Client: The target is a glycosyltransferase family 1 protein from Verrucomicrobiota.

Target sequence: MKFTTIGQWYWGGSVEVDGKFLDLSKKFAFEQYVDLPMRVPDARFELAMNLPRSDPERKRLARQGWQLVDPHHVARTPAKYRRYIAGALAEFTAIKGVDVMWRTGWLSDRAAAFLASGRPVITEATGAGKYLPRESGFHFVAGLDEAAAAVERVIADWPRRSRLARKCAVEVFDAPKNLRRILDF

Starting minibinder: MTIRELFRDILDGIERGDFEIVADRVQALKEEFPGDPDAQLVVNSVLALFRRRGDMEYFEIYLNN

Predicted structure:
Amino acid sequence: MKFTTIGQWYWGGSVEVDGKFLDLSKKFAFEQYVDLPMRVPDARFELAMNLPRSDPERKRLARQGWQLVDPHHVARTPAKYRRYIAGALAEFTAIKGVDVMWRTGWLSDRAAAFLASGRPVITEATGAGKYLPRESGFHFVAGLDEAAAAVERVIADWPRRSRLARKCAVEVFDAPKNLRRILDF
Amino acid sequence: MTIRELFRDILDGIERGDFEIVADRVQALKEEFPGDPDAQLVVNSVLALFRRRGDMEYFEIYLNN
């Protein structure tokens, strides 16, 4: 029962928003969730993050129960990326800083790929849930307790949650429908 | 090209089944309008379409960006 995400552990820069500098590195977003594997020991928590081999962060994450894999290896080809997504029950990821309003369709390309493959997405609450069906393929969480509860709910009811994820992708990311609505005055 | 011209080309391409044009214009949206909410919705919707079709070659748009 694997929960995964792919991304950059270190971003290498910052973004200025409202006069404040935000670091978009996954490292800081994941800090409040570092104990999640210990909270749900029956689940496997994987990070496809390109950490240098000598980085002490690798030992720290492993001690907390995270499994690291090479993002280049799992995403090198479309077939490998499809297999990587299909090998997980759901995505678990964290974001920090800038929120994106769902009403305009802002979501990561990664979330869309997981949902389209019938994999629920557990992610940090950004207000986007207000614009989704009550039972969607998204599980918005704030903090460790809610994240652990969401992981347990996905495990307990995965076949239905998988169908909801697929339905969400079809309904929300309908390209002709969205394009017609955007082009229509 | 304006963003609306890109959107029109993508819709027309989908309706005609000309997915080479669709992929090209989606790439242009990502490069020219990276912060635009409508552009992001269109990009994500086309990626979901390619995923549902099983057309893995066009799925590389996601992987290369």

Consultant: All effects on binding are estimated from computed structures, and none has been tested by experiment.

Client: What does L41K do in the binder's third helix?

Consultant: The modelled interaction gets much weaker. Leu41 rests against the target's Phe173 and Asn178, while the lysine design has no reliable placement on the target. The likely cost is burying a charge where a hydrophobic side chain fitted, so leucine stays.

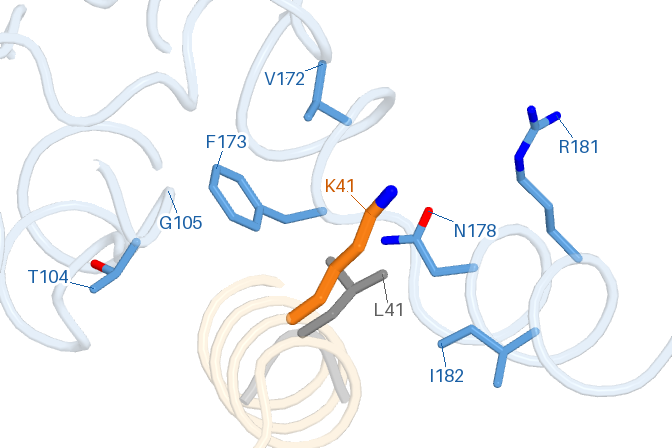
L41K beside target Phe173, Asn178 and Ile182, with the old side chain gray, the new one orange and target residues blue. Dashes in these pictures mark polar contacts in a single prediction; the text follows the consensus of the predictions, so the two can differ.

Client: And V42W, one position along?

Consultant: Computed binding goes down sharply. Val42 touches the target's Leu179, and with tryptophan the prediction settles on no convincing complex. The large ring probably lacks room here. The starting design is kept.

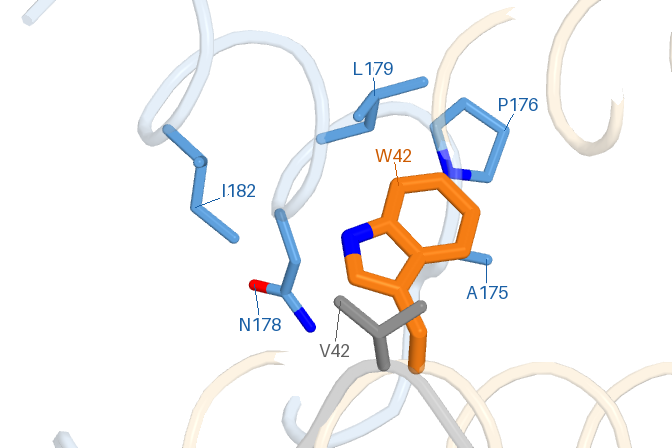
V42W with target Ala175, Pro176, Leu179 and Ile182.

Client: How does Y62Q fare in the fourth helix?

Consultant: It is predicted to be harmless, with no gain to carry forward. Tyr62 only grazes the target's Asp109, and glutamine makes no lasting contact, so there seems to be little to lose.

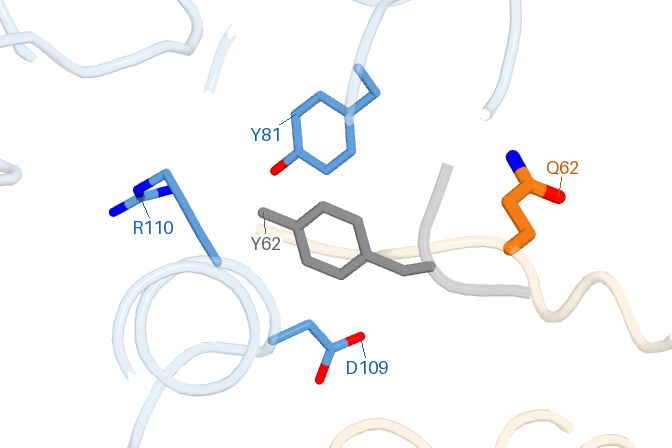
Y62Q with target Tyr81, Asp109 and Arg110.

Client: What about D38N, which removes a charge from the third helix?

Consultant: Computed binding stays about level. Aspartate and asparagine both lie against the target's Ile182, suggesting that this contact does not depend on the charge. The binder keeps Asp38.

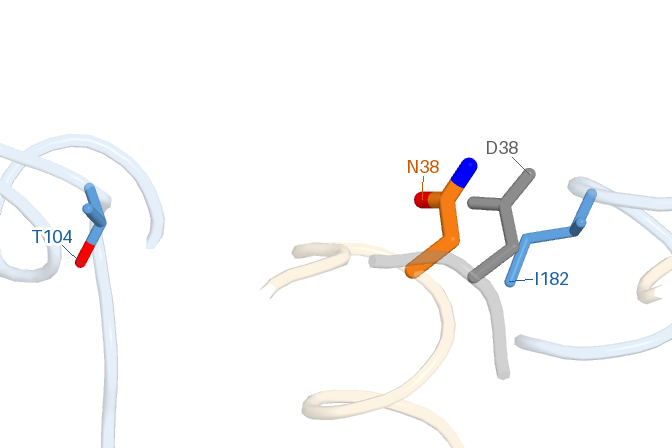
D38N near target Thr104 and Ile182.

Client: E60D shortens an acidic side chain in the fourth helix. What follows?

Consultant: The prediction is essentially a tie, and the swap is left out. Aspartate sits against the target's Pro78, which Glu60 merely brushes, but the closer contact brings no evident benefit.

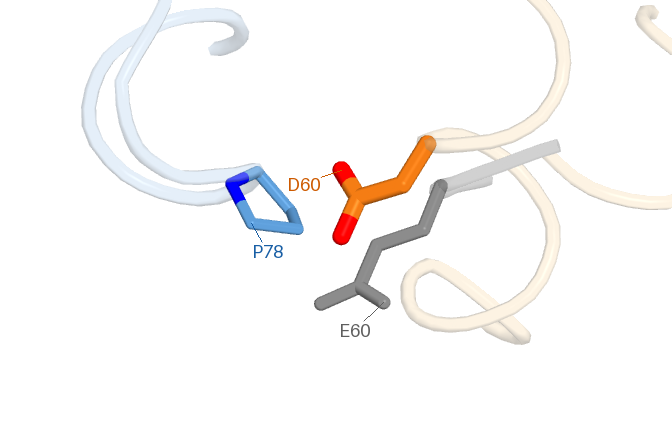
E60D beside target Pro78.

Client: What happens with L11M in the first helix?

Consultant: The modelled interaction hardly changes. Leu11 meets the target's Pro176, Leu179 and Arg180. Methionine gives up Pro176 but reaches Leu183 and Phe185, so either hydrophobic side chain appears to suit this patch. Leucine remains.

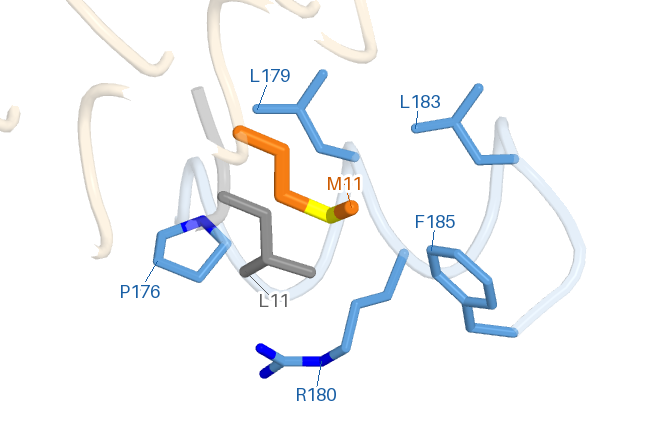
L11M among target Pro176, Leu179, Arg180, Leu183 and Phe185.

Client: And E15W, a turn further along that helix?

Consultant: That design comes out far behind in the prediction and is dropped. Glu15 forms a salt bridge with the target's Arg180. Tryptophan cannot replace that charge pairing, which may be why the binder's position on the target becomes uncertain.

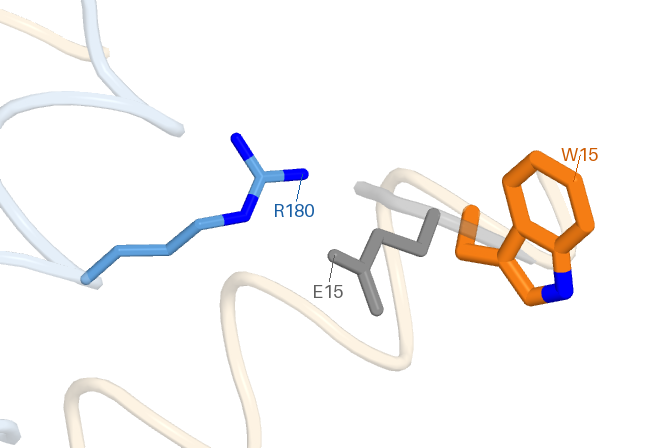
E15W laid onto the earlier design's pose, with target Arg180.

Client: Back in the third helix, what does S45V do?

Consultant: It is predicted to be very harmful. Ser45 nestles against the target's Phe173 and Ala175 and hydrogen-bonds to Asn178, whereas valine yields no dependable bound arrangement. Losing the hydroxyl, adding a branched side chain in a tight space, or both could be responsible. Serine stays.

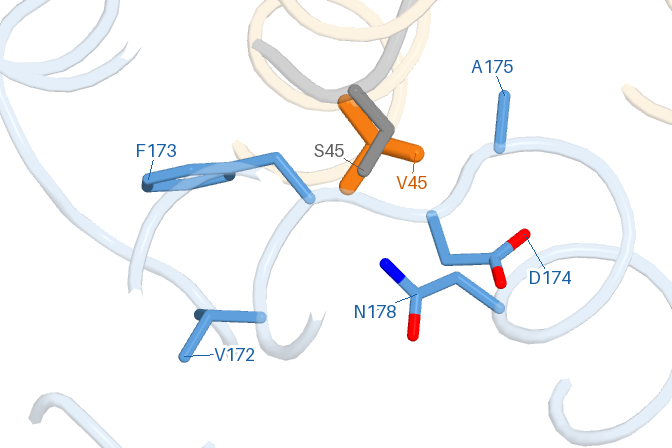
S45V laid onto the earlier design's pose, with target Phe173, Ala175 and Asn178.

Client: How about Y62R, putting a positive charge in the fourth helix?

Consultant: Computed binding is about the same. Arginine forms no steady contact, even with the target's Asp109, which tyrosine skims. Elsewhere, binder Leu11 picks up target Phe185, but the start remains the best design so far.

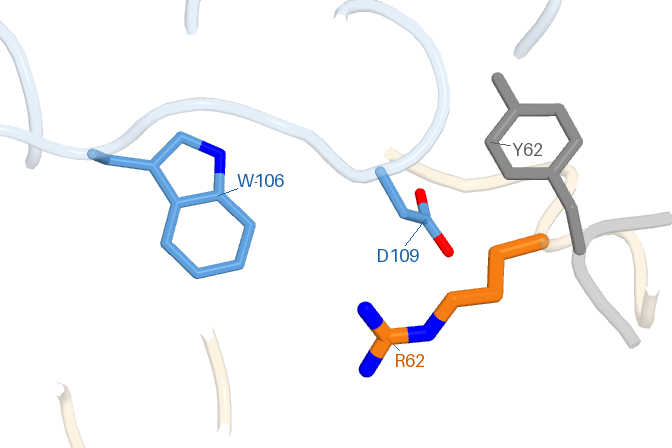
Y62R with target Trp106 and Asp109, the old binder laid onto the new pose.

Client: What comes of F59L in the same helix?

Consultant: The modelled interaction gets stronger, making this the best design so far. Neither phenylalanine nor leucine touches the target consistently in this comparison, so the contacts do not explain the gain. Leucine might help the binder's own helices settle together, though that is a guess.

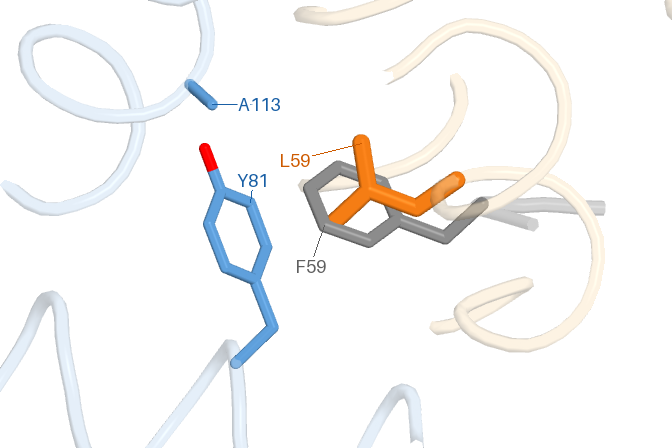
F59L with target Tyr81 and Ala113.

Client: With Leu59 in the binder, what does N65R do at its tail?

Consultant: It makes no real difference to the prediction and is set aside. Asn65 has no stable partner, while Arg65 hydrogen-bonds through its backbone to the target's Gln8. A bond from a presumably mobile chain end may be worth little.

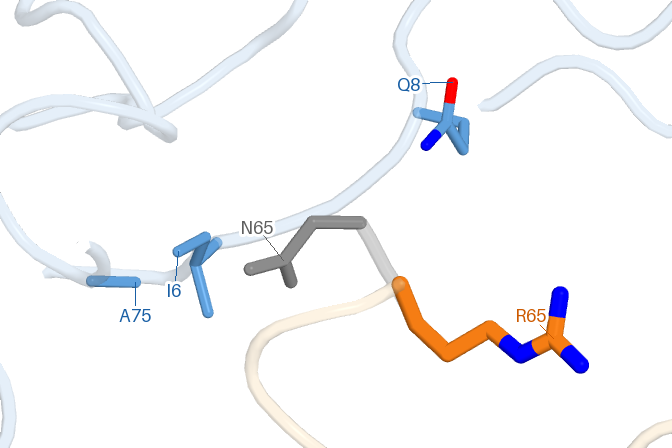
N65R near target Ile6, Gln8 and Ala75.

Client: What about R51W in the third helix?

Consultant: Computed binding goes up a great deal. Arg51 touches the target's Ala116 and hydrogen-bonds to Ser117, but its positive charge lies close to the target's Arg82. Tryptophan keeps the Ala116 and Ser117 interactions, spreads across target Tyr81, Arg82, Ile85 and Ala113, and hydrogen-bonds to Arg82 through its own backbone.

Binder Leu47 also gains target Ala112 and Ala113, and binder Tyr62 settles against target Asp109. The ring probably fills a largely hydrophobic pocket while relieving charge repulsion. This becomes the best design so far.

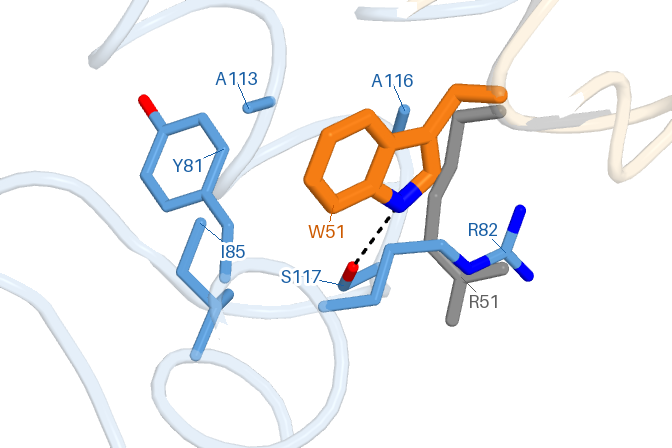
R51W among target Tyr81, Arg82, Ile85, Ala113, Ala116 and Ser117.

Client: And if that position then takes lysine, W51K?

Consultant: The design falls far behind in the prediction, so tryptophan is retained. Lysine still reaches the target's Ala116 and Ser117, but loses the ring's broad packing and puts a positive charge back beside Arg82. Binder Met56 and Glu60 lose target Arg82 and Pro78 respectively, and binder Asn44 shifts its hydrogen bonding from the backbone of target Leu107 to those of Ser108 and Ala112. Arginine, lysine and tryptophan all bond to Ser117, so shape and charge more likely account for the difference.

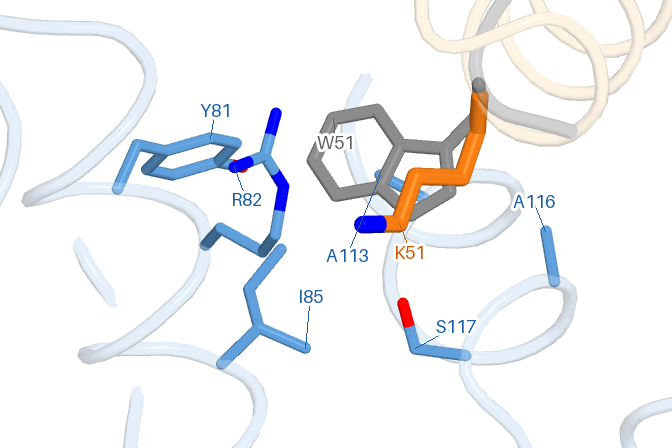
W51K with target Tyr81, Arg82, Ile85, Ala116 and Ser117.

Client: How does L47K do, a turn earlier in that helix?

Consultant: The modelled interaction gets weaker. Leu47 lies across the target's Asp109, Ala112 and Ala113. Lysine makes a salt bridge with Asp109 and a hydrogen bond to its backbone, but leaves the alanines. The new polar bonds apparently fail to repay the lost hydrophobic contact, and leucine stays.

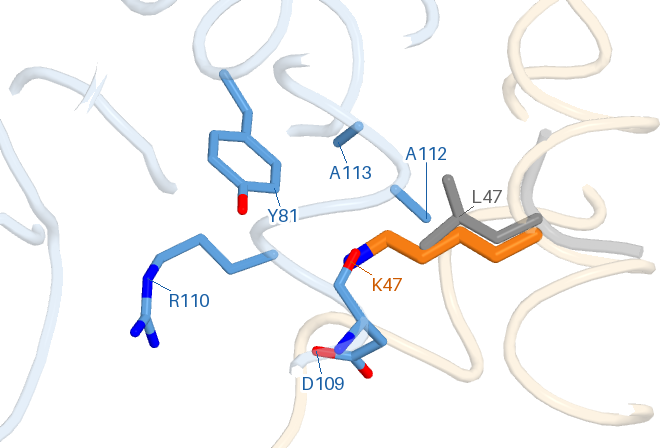
L47K beside target Asp109, Ala112 and Ala113.

Client: What does D38E do, lengthening the acid early in the third helix?

Consultant: It is predicted to be neutral and is not adopted. Glutamate leans on the target's Ile182, as aspartate and asparagine do, so this position seems tolerant of modest changes in length or charge.

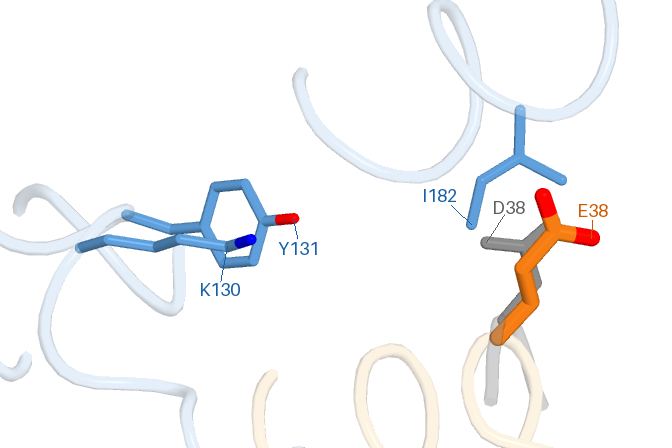
D38E with target Lys130, Tyr131 and Ile182.

Client: And A48V, further along the same helix?

Consultant: This swap comes out ahead in the prediction and joins Trp51 and Leu59 in the best design so far. Ala48 scarcely reaches the target's Phe173, whereas valine fits against Ala116, Ala169 and Phe173. Its extra methyl groups plausibly fill a hydrophobic gap.

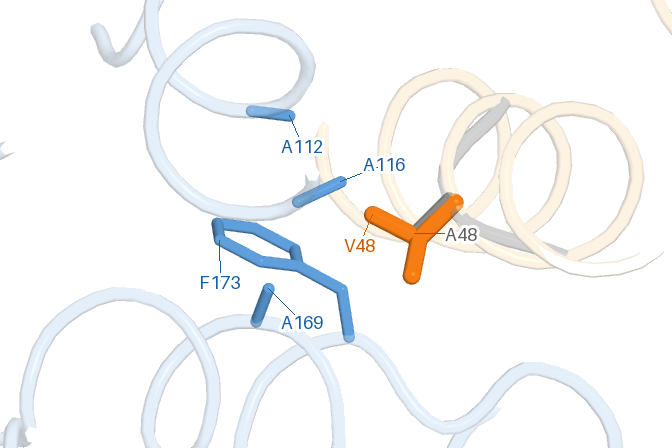
A48V among target Ala112, Ala116, Ala169 and Phe173.

Client: What is the effect of L47A next door?

Consultant: Computed binding goes down. Leucine covers the target's Asp109, Ala112 and Ala113, while alanine only brushes Asp109 and Ala112. Binder Val48 trades target Ala116 for Ala112, which binder Asn44 no longer touches. As with lysine, the result suggests that this surface needs a substantial hydrophobic side chain, so Leu47 is kept.

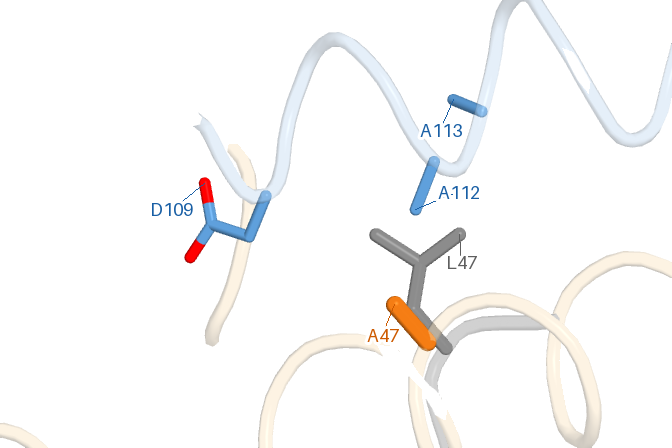
L47A with target Asp109, Ala112 and Ala113.

Client: How does N44Q compare, also in the third helix?

Consultant: The modelled interaction is about as strong as before. Asn44 hydrogen-bonds to the backbones of target Leu107 and Asp109 and touches Asp109, Ala112 and Phe173. Glutamine keeps the Leu107 bond and rests against Leu107, Asp109 and Phe173. Either amide seems to serve, and asparagine stays.

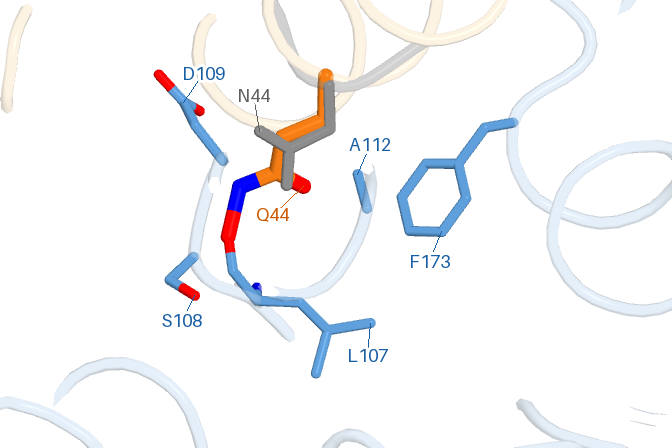
N44Q beside target Leu107, Asp109, Ala112 and Phe173.

Client: Which design is best overall?

Consultant: The one carrying A48V/R51W/F59L, which comes out far ahead of the start in the prediction and has a confidently modelled interface.

Its sequence: MTIRELFRDILDGIERGDFEIVADRVQALKEEFPGDPDAQLVVNSVLVLFWRRGDMEYLEIYLNN

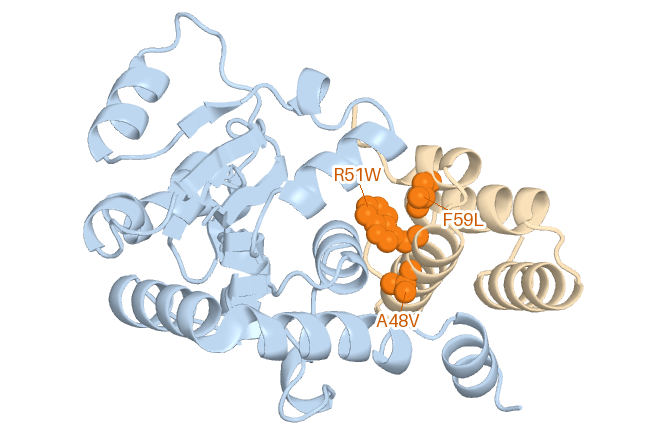
The whole final complex, with the target pale blue, the binder pale orange and the side chains of A48V/R51W/F59L as orange spheres.

Client: So what does this target want from a binder?

Consultant: The predictions favor a closely fitted, mostly hydrophobic face on the binder's third helix. That means a large aromatic at position 51 against target Tyr81, Arg82 and Ile85, leucine at 47 over target Ala112 and Ala113, and valine at 48 by target Ala116, Ala169 and Phe173. Binder Leu41 and Val42 continue this face toward target Phe173 and Leu179. From the first helix, Phe7, Ile10 and leucine or methionine at 11 cover the patch around target Leu179, although positions 7 and 10 are not varied here.

The favored polar residues on the binder are an acid at 15 for target Arg180, a small serine at 45 for target Asn178, and an amide at 44 for the backbone of target Leu107. Leucine is preferred to phenylalanine at 59 and touches target Pro78 in the final model, but the reason for its benefit is uncertain. Binder positions 38, 60, 62 and 65 accept the swaps tried without gain.

The predictions argue against lysine at 41 or 47, positive charge at 51, tryptophan at 15 or 42, valine at 45, and trimming 47 to alanine. Added bulk appears to help where the target leaves room, and a new salt bridge need not make up for lost hydrophobic packing.